Designing a nanobody against the tyrosinase co-factor MelC1

How does a binder grip a surface where oily side chains lie among polar ones? This site on the tyrosinase co-factor MelC1, from Streptosporangiaceae, mixes leucines and alanines with glutamines, aspartates and loop backbone. Covering the oily groups is generally favourable, but covering a polar group strips away its water, a cost that new hydrogen bonds must repay. Every structure and binding outcome here comes from computation, with no experimental measurement behind it.

The target sequence is MEAARSFESSVVAGPGGVMTEEAGVITGEVTVRTEVSGDRVTVRVQYLDADEWYQIDGSPLRPASGPGQDLHDQIVQAVRHGLPDGLAALRPTT

The starting nanobody (VHH) is DVQLVESGGGLVNPGGSLRLSCAASGRYAGVFPIGWFRQAPGKEREFVVAISPGGRTEDAVSLEGRFTISRDNAKNTVYLQINSLRPEDTAVYYCASMGELGPDYVQLEEAYAYWGQGTLVTVSS

Folding the sequences together gives this model.
């Protein structure tokens, strides 16, 4: 039996939308799903009330320690700011 | 990039209170945990308290709950409320922000990528 945790939040994507693997940039109000399974974190996004899920560019992630809720909260805030370049934009540029 | 500017330091009497501010700016400011550290004369810099973007807080046990952190998301500003000030609280206080996804070791100084200039708090004897 696989132990997995899933977190979902709705948010309006910020300027530039969110880059996804399957659909390119999506915009507007979306649901963000963060799934923690073993040592992998998969981040998907769906237009609000739609059936289709798209993987945010840069997913999956290798998790740090911890339960995943803080990581999900970071990702949701990042989507609010806009992720036109996917999750890679959240690395320090220094 | 994240820029952090501390303010609110100064000279206070023992038993008093002080509120420090940390104004954050830059792309993705507010996405990562923010913490406060301090360095007293002759001592190593030490963790005080941190707040995650979801609002979860963690403080250093040795400080007996006298230090409270809060966040104003509309202003992108984090506050440190210091109560019941003692001479041993005299230190330069630094605000710091993490800079990438993943790290959640908020007490570890090395996890923080961006640092403010520091603000001096002096508690008279």

Residues are numbered sequentially along each chain, without an antibody numbering scheme. In the starting model, all three of the binder's recognition loops meet the target. In CDR1, Tyr28 lies against target His81, Leu83, Ala89 and Leu90, while Val31 rests on the helix bearing target Gln74. In CDR2, Pro53 touches that glutamine and Arg56 forms a salt bridge with target Asp70. In CDR3, Leu101 meets target Leu71, Gln74 and Leu90. Every mutation is in the binder, and each mutant is compared with the incumbent, the best design so far.

1. Is Gly99→Leu, in CDR3, a gain-of-affinity mutation? Yes, predicted affinity improves. The glycine only grazes target Leu90, whereas the leucine rests against target Thr93. Elsewhere, binder Arg27 gains hydrogen bonds to the backbone of target Pro15 and His81, and the backbone of binder Glu100 bonds to target Gln74. Binder Phe32 and Glu100 lose their packing against target Leu90 and Pro92, respectively. The benefit may therefore come from a resettled interface as well as from the added hydrophobic surface. This mutant becomes the incumbent, and Leu99 is carried forward.

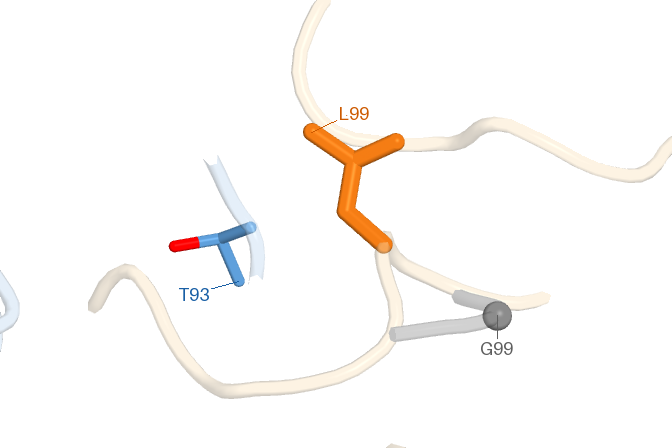
Gly99→Leu is shown beside target Thr93, with the old residue in gray, the new side chain in orange and the target in blue. These views use one predicted model apiece and draw its polar contacts as dashes; some don't hold up in repeat predictions, and the text doesn't count them.

2. Does Leu101→Phe, also in CDR3, favour binding or disfavour it? It strongly disfavours it in the prediction. The leucine sits against target Leu71, Gln74 and Leu90, and the mutant has no reliably modelled position on the target. Phenylalanine is hydrophobic too, so the likely difficulty is shape: a broad, flat ring fills space differently from a branched chain.

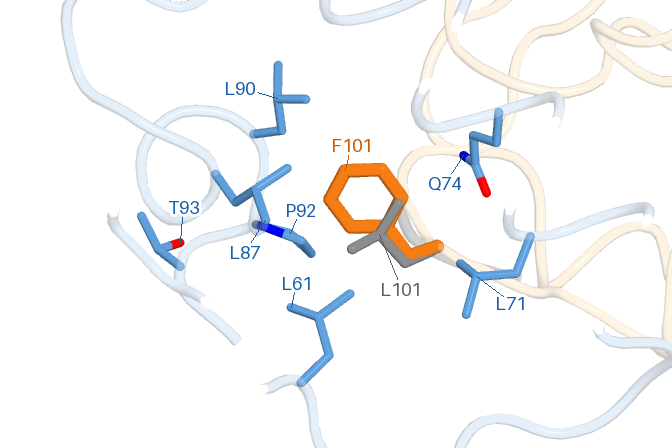
Leu101→Phe is shown with target residues including Leu61, Leu71, Gln74 and Leu90.

3. Does the CDR1 mutant Val31→Tyr gain or lose affinity for the target? It is predicted to lose a great deal. Valine lies against Gln74, Gln77 and Ala78 on the target helix, while the tyrosine mutant cannot be placed with confidence. A long aromatic side chain plausibly needs more room than this close approach allows.

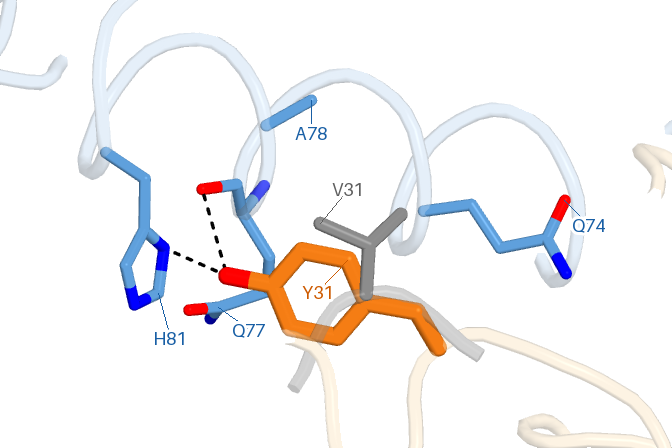
Val31→Tyr is shown beside target Gln74, Gln77, Ala78 and His81.

4. Does Leu101→Ser reduce the binder's affinity? Yes, computed affinity falls sharply, and no dependable binding arrangement emerges. Serine is short and polar, so it probably cannot cover target Leu71 and Leu90 as leucine does, and the reward for keeping those side chains from water would be lost.

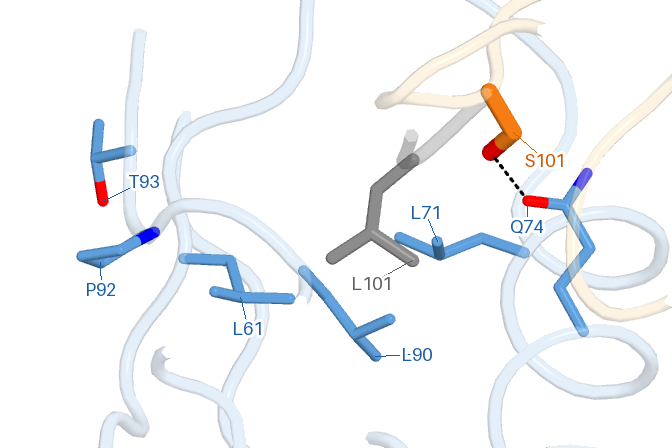
Leu101→Ser is shown with target residues including Leu71, Gln74 and Leu90.

5. Is Gly102→Tyr, in CDR3, a mutation that raises affinity? No, it greatly reduces predicted affinity. The glycine's backbone hydrogen-bonds to target Gln74, and with tyrosine the binder's placement becomes uncertain. Glycine permits tight approaches and backbone angles that other residues find costly, and this bond may depend on either.

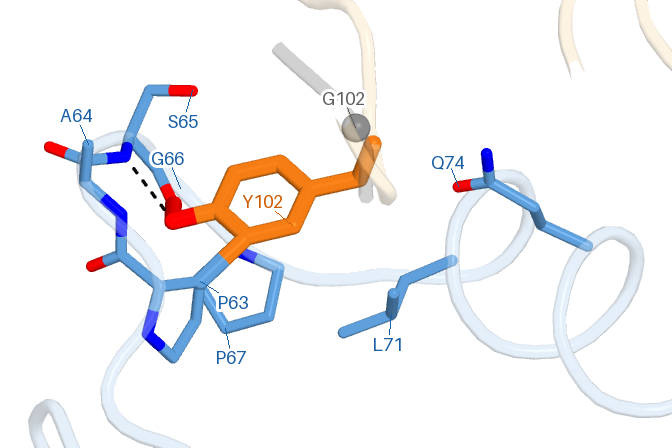
Gly102→Tyr is shown with the target loop from Pro63 to Pro67 and with target Leu71 and Gln74.

6. Does Gly102→His help binding or hinder it? It hinders modelled binding severely. Histidine can donate and accept hydrogen bonds, yet no credible complex shows it replacing the glycine's bond to target Gln74. Since two chemically different rings fare alike, the trouble may be the addition of bulk to this part of the loop.

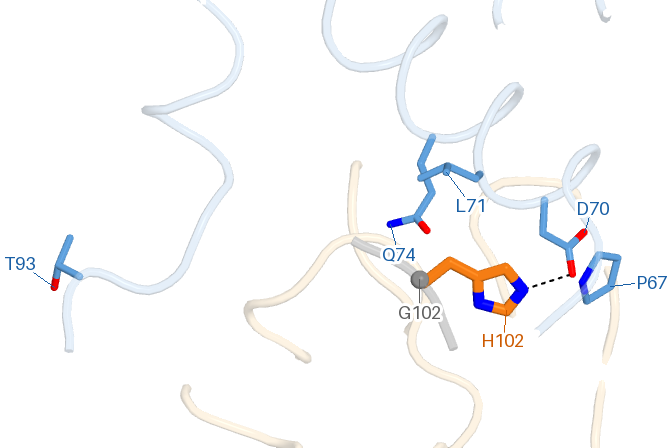
Gly102→His is shown with target Pro67, Asp70, Leu71, Gln74 and Thr93.

7. Does Tyr114→Glu, at the end of CDR3, bring a gain or a loss of affinity? It brings a large predicted loss and leaves the binding geometry unresolved. The tyrosine has no steady contact with the target, so the contacts do not explain this result. One possibility is that its ring supports the shape of CDR3 in a way that a charged glutamate cannot.

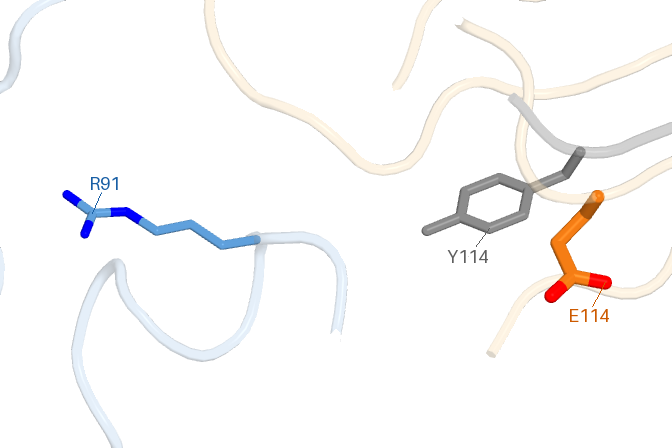
Tyr114→Glu is shown with target Arg91.

8. Does Asp104→Tyr, in CDR3, lower affinity for the target? Yes, expected affinity drops steeply. The aspartate lies against Gly66 in a target loop, and the mutant finds no convincing fit. A short, charged side chain may suit this stretch of target backbone better than a large ring does.

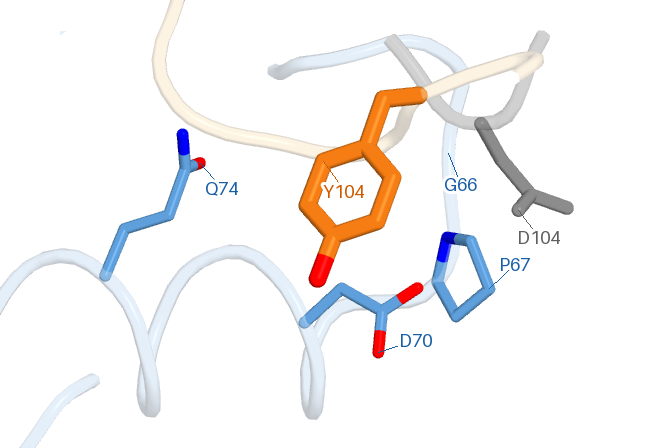
Asp104→Tyr is laid onto the earlier design's pose, with target Gly66, Pro67, Asp70 and Gln74.

9. Is Gly54→Tyr, in CDR2, a gain-of-affinity mutation? No, it reduces predicted affinity. Glycine scarcely reaches target Asp73, whereas tyrosine lies along target Asp73, Gln74 and Gln77 and hydrogen-bonds to the backbone of Asp73 and Gln74. The backbone of binder Gly102 also gains a bond to target Ser65. These added contacts do not account for the loss. Perhaps burying polar groups or straining the loop costs more than they return.

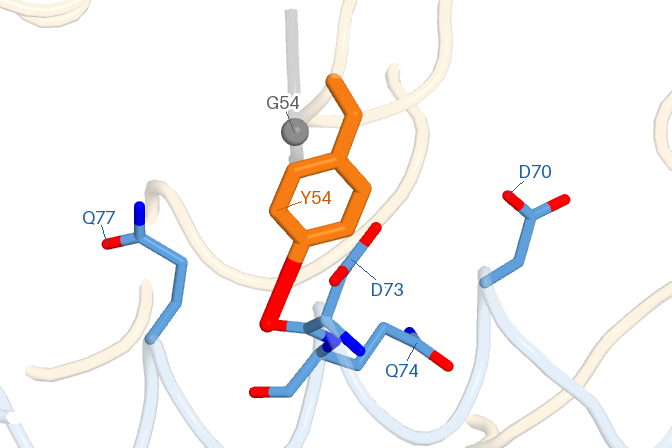
Gly54→Tyr is shown beside target Asp70, Asp73, Gln74 and Gln77.

10. Does Arg27→Ser, in CDR1, favour binding or disfavour it? It disfavours it in the computation. Arginine reaches out to hydrogen-bond with the backbone of target Pro15 and His81, and it leans on target Pro84. The mutant's contacts cannot be assigned with confidence, but serine is probably too short to span those partners.

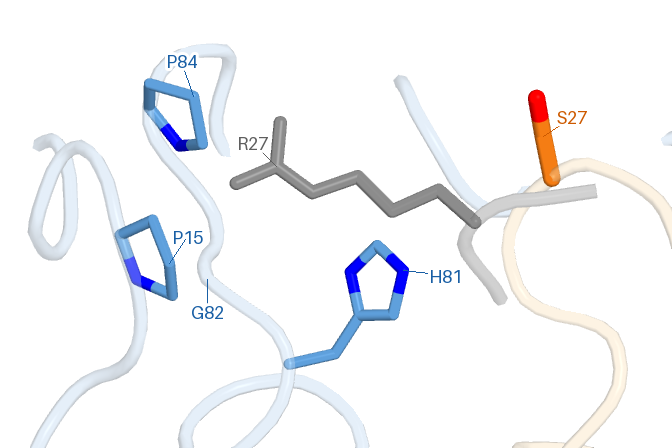
Arg27→Ser is shown with target Pro15, His81, Gly82 and Pro84.

11. Does the Val31→His mutant gain affinity or lose it? It loses heavily in the prediction, and no trustworthy arrangement replaces valine's fit against target Gln74, Gln77 and Ala78. Histidine is smaller than tyrosine but still brings a ring with polar atoms. Together, the two mutants suggest that this patch of helix prefers a compact, nonpolar partner.

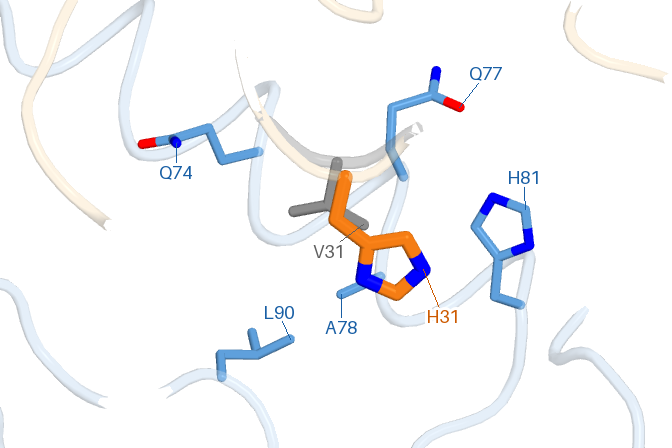
Val31→His is laid onto the earlier design's pose, with target Gln74, Gln77, Ala78, His81 and Leu90.

12. Does Glu100→Val, in CDR3, reduce the binder's affinity? Yes, modelled affinity falls a long way, and the complex is no longer well defined. The glutamate hydrogen-bonds to target Gln74 through its backbone, which valine could in principle do as well. The side chain may matter indirectly, by influencing how the loop presents that backbone.

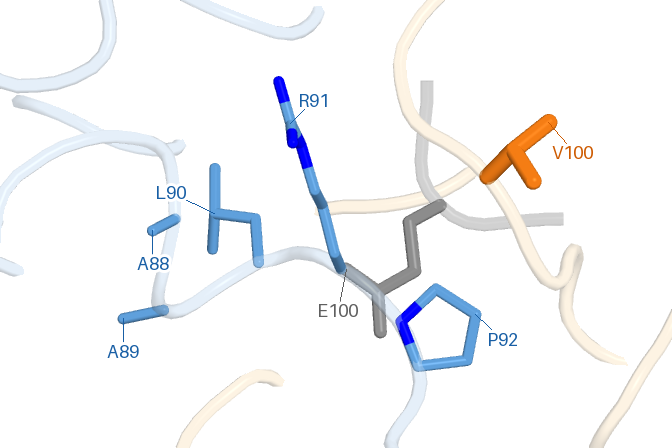
Glu100→Val is shown with the target segment from Ala88 to Pro92.

13. Is Tyr28→Asp, in CDR1, an affinity-raising mutation? No, predicted affinity is far lower. The tyrosine nestles among target Ala78, His81, Leu83, Ala89 and Leu90 and hydrogen-bonds to the backbone of target Gly82. The mutant cannot be positioned reliably. Aspartate would remove the broad ring and bring a charge into largely nonpolar surroundings, and both changes are likely to be costly.

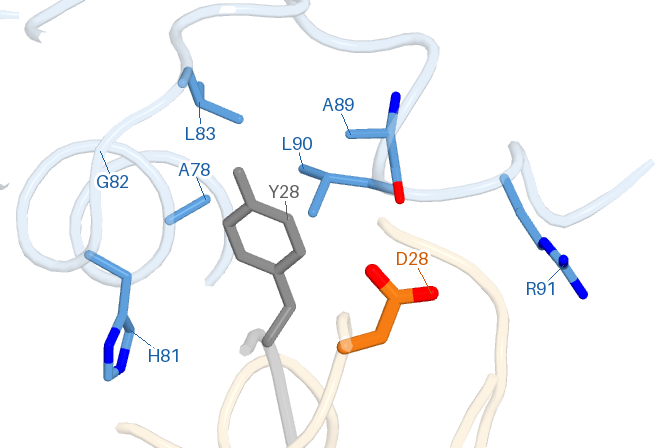
Tyr28→Asp is laid onto the earlier design's pose, with target residues including His81, Gly82, Leu83 and Leu90.

14. Does Leu101→Arg work for binding or against it? It works strongly against computed binding, leaving the binder's orientation in doubt. Arginine has a hydrocarbon stem, but it ends in a charged group that needs water or polar partners. The patch formed by target Leu71 and Leu90 presumably suits the original leucine much better.

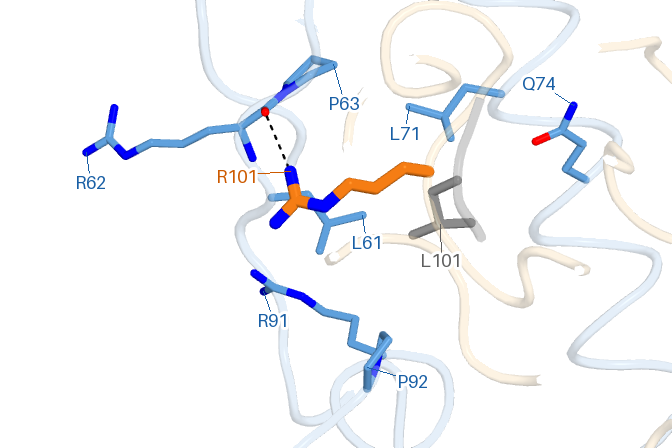
Leu101→Arg is shown with target residues including Leu61, Pro63, Leu71 and Gln74.

15. Does the Glu100→Gln mutant gain or lose affinity? It is expected to lose much of it, and its fit to the target is unresolved. Glutamine keeps nearly the same shape while removing the charge, so the backbone bond to target Gln74 offers no direct explanation. Valine also removes that charge, which hints that the carboxylate matters, although the incumbent shows no salt bridge from it to the target.

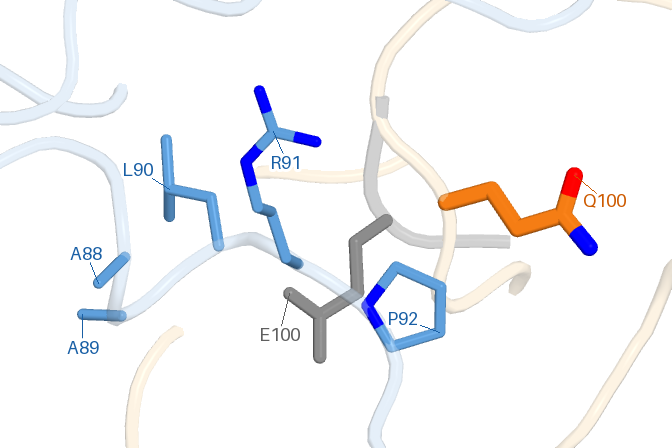
Glu100→Gln is shown with target Ala88, Ala89, Leu90, Arg91 and Pro92.

16. Does Pro103→Lys, in CDR3, weaken binding? Yes, predicted binding is much weaker, with no clear placement for the mutant. The proline only brushes target Ser65 and Gly66, which seems too little contact to explain the drop. Its ring restricts the backbone, however, and may hold the neighbouring binder residues in position as flexible lysine would not.

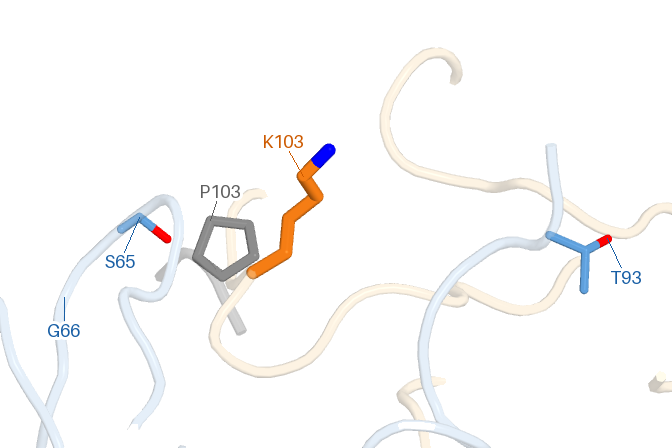
Pro103→Lys is shown with target Ser65, Gly66 and Thr93.

17. Is Tyr28→Ile a gain-of-affinity mutation? No, it cuts computed affinity sharply and yields no dependable complex. Isoleucine is hydrophobic, but it has neither a flat ring to lay among target His81, Leu83 and Leu90 nor a hydroxyl to offer target Gly82. Taken with the aspartate mutant, this suggests that tyrosine's shape, its hydrogen bond or both are needed.

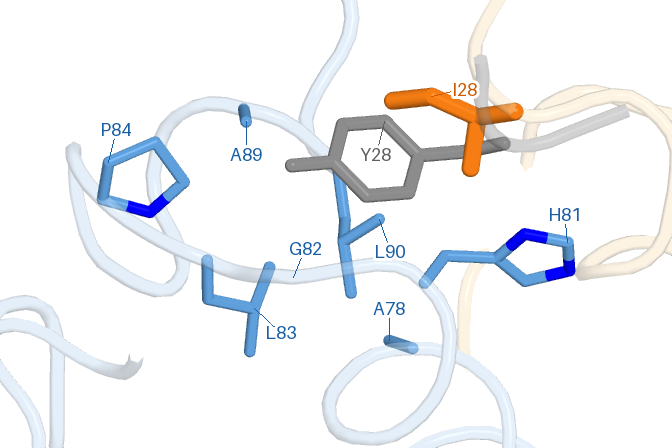
Tyr28→Ile is shown with target residues including Ala78, His81, Gly82, Leu83 and Leu90.

18. Does Pro53→Val, in CDR2, favour binding or disfavour it? It strongly favours it in the prediction. Proline touches target Gln74, and valine keeps that contact while extending to target Gln77. Binder Asn73, in the framework, also comes to rest against that Gln77. A small branched side chain may fit well along the glutamines' hydrocarbon stems, and releasing proline's constraint may let the loop settle on the helix. This mutant becomes the incumbent, carrying both Val53 and Leu99.

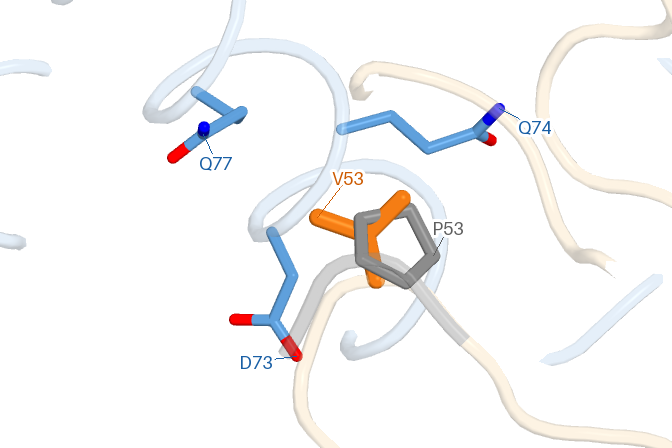
Pro53→Val is shown beside target Asp73, Gln74 and Gln77.

19. With binder Val53 in place, does the Leu101→Phe mutant gain or lose affinity? It again suffers a large predicted loss. The leucine touches target Leu71, Gln74 and Leu90, and its backbone hydrogen-bonds to that of target Ala64. Phenylalanine keeps the packing and adds target Leu61, Ile75 and Leu87, but gives up the bond. Binder Val53 and Arg56 gain packing against target Asp73 and Asp70, respectively, while binder Tyr28 parts from target Leu83 and Ala89, and binder Val31 from target Gln74. The ring seems to find room at the expense of CDR1's fit, and the incumbent stays.

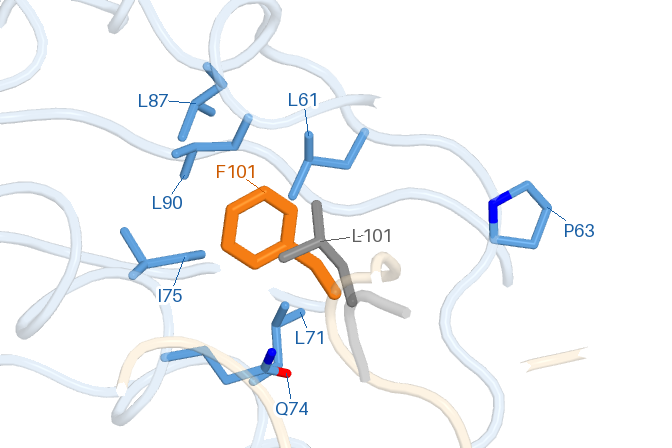
Leu101→Phe is shown with target Leu61, Pro63, Leu71, Gln74, Ile75, Leu87 and Leu90.

The best design overall combines Gly99→Leu and Pro53→Val. It is predicted to bind far better than the starting nanobody, although confidence in its modelled interface is only moderate.

Its sequence is DVQLVESGGGLVNPGGSLRLSCAASGRYAGVFPIGWFRQAPGKEREFVVAISVGGRTEDAVSLEGRFTISRDNAKNTVYLQINSLRPEDTAVYYCASMLELGPDYVQLEEAYAYWGQGTLVTVSS

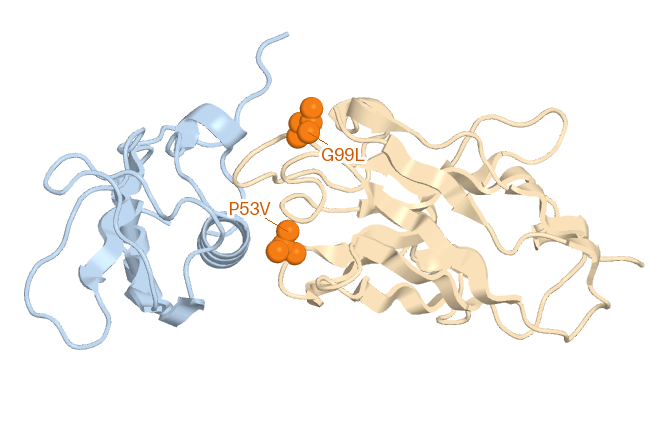
The whole final complex is shown with the target in pale blue, the binder in pale orange and the side chains that differ from the start as orange spheres.

What, then, does this target want from a binder? The predictions favour closely fitted nonpolar contacts with hydrogen bonds around them. Binder Tyr28 supplies a ring for the patch around target His81, Leu83 and Leu90, along with a bond to target Gly82. Binder Leu101 covers target Leu71 and Leu90, and is preferred to aromatic, small polar and charged replacements. Compact valines at binder positions 31 and 53 suit the helix at target Gln74 and Gln77, while leucine at binder position 99 ends up against target Pro92.

Much of the polar recognition comes from backbone. In the final model, binder Val31, Glu100 and Gly102 all bond to target Gln74 through their backbones, and binder Leu101 and Gly102 pair with the backbone of target Ala64 and Gly66. Binder Arg27 and Arg56 add salt bridges to target Asp85 and Asp70, though no mutant tests Arg56.

The predictions argue against bulky rings at binder positions 31, 54, 101, 102 and 104, against shortening Arg27 or Tyr28, and against neutralising Glu100. They also favour keeping binder Pro103 and Tyr114, which may shape CDR3 despite making little or no contact with the target. Extra contacts alone are a poor guide here, since a larger side chain can touch more of the target and still lower predicted affinity.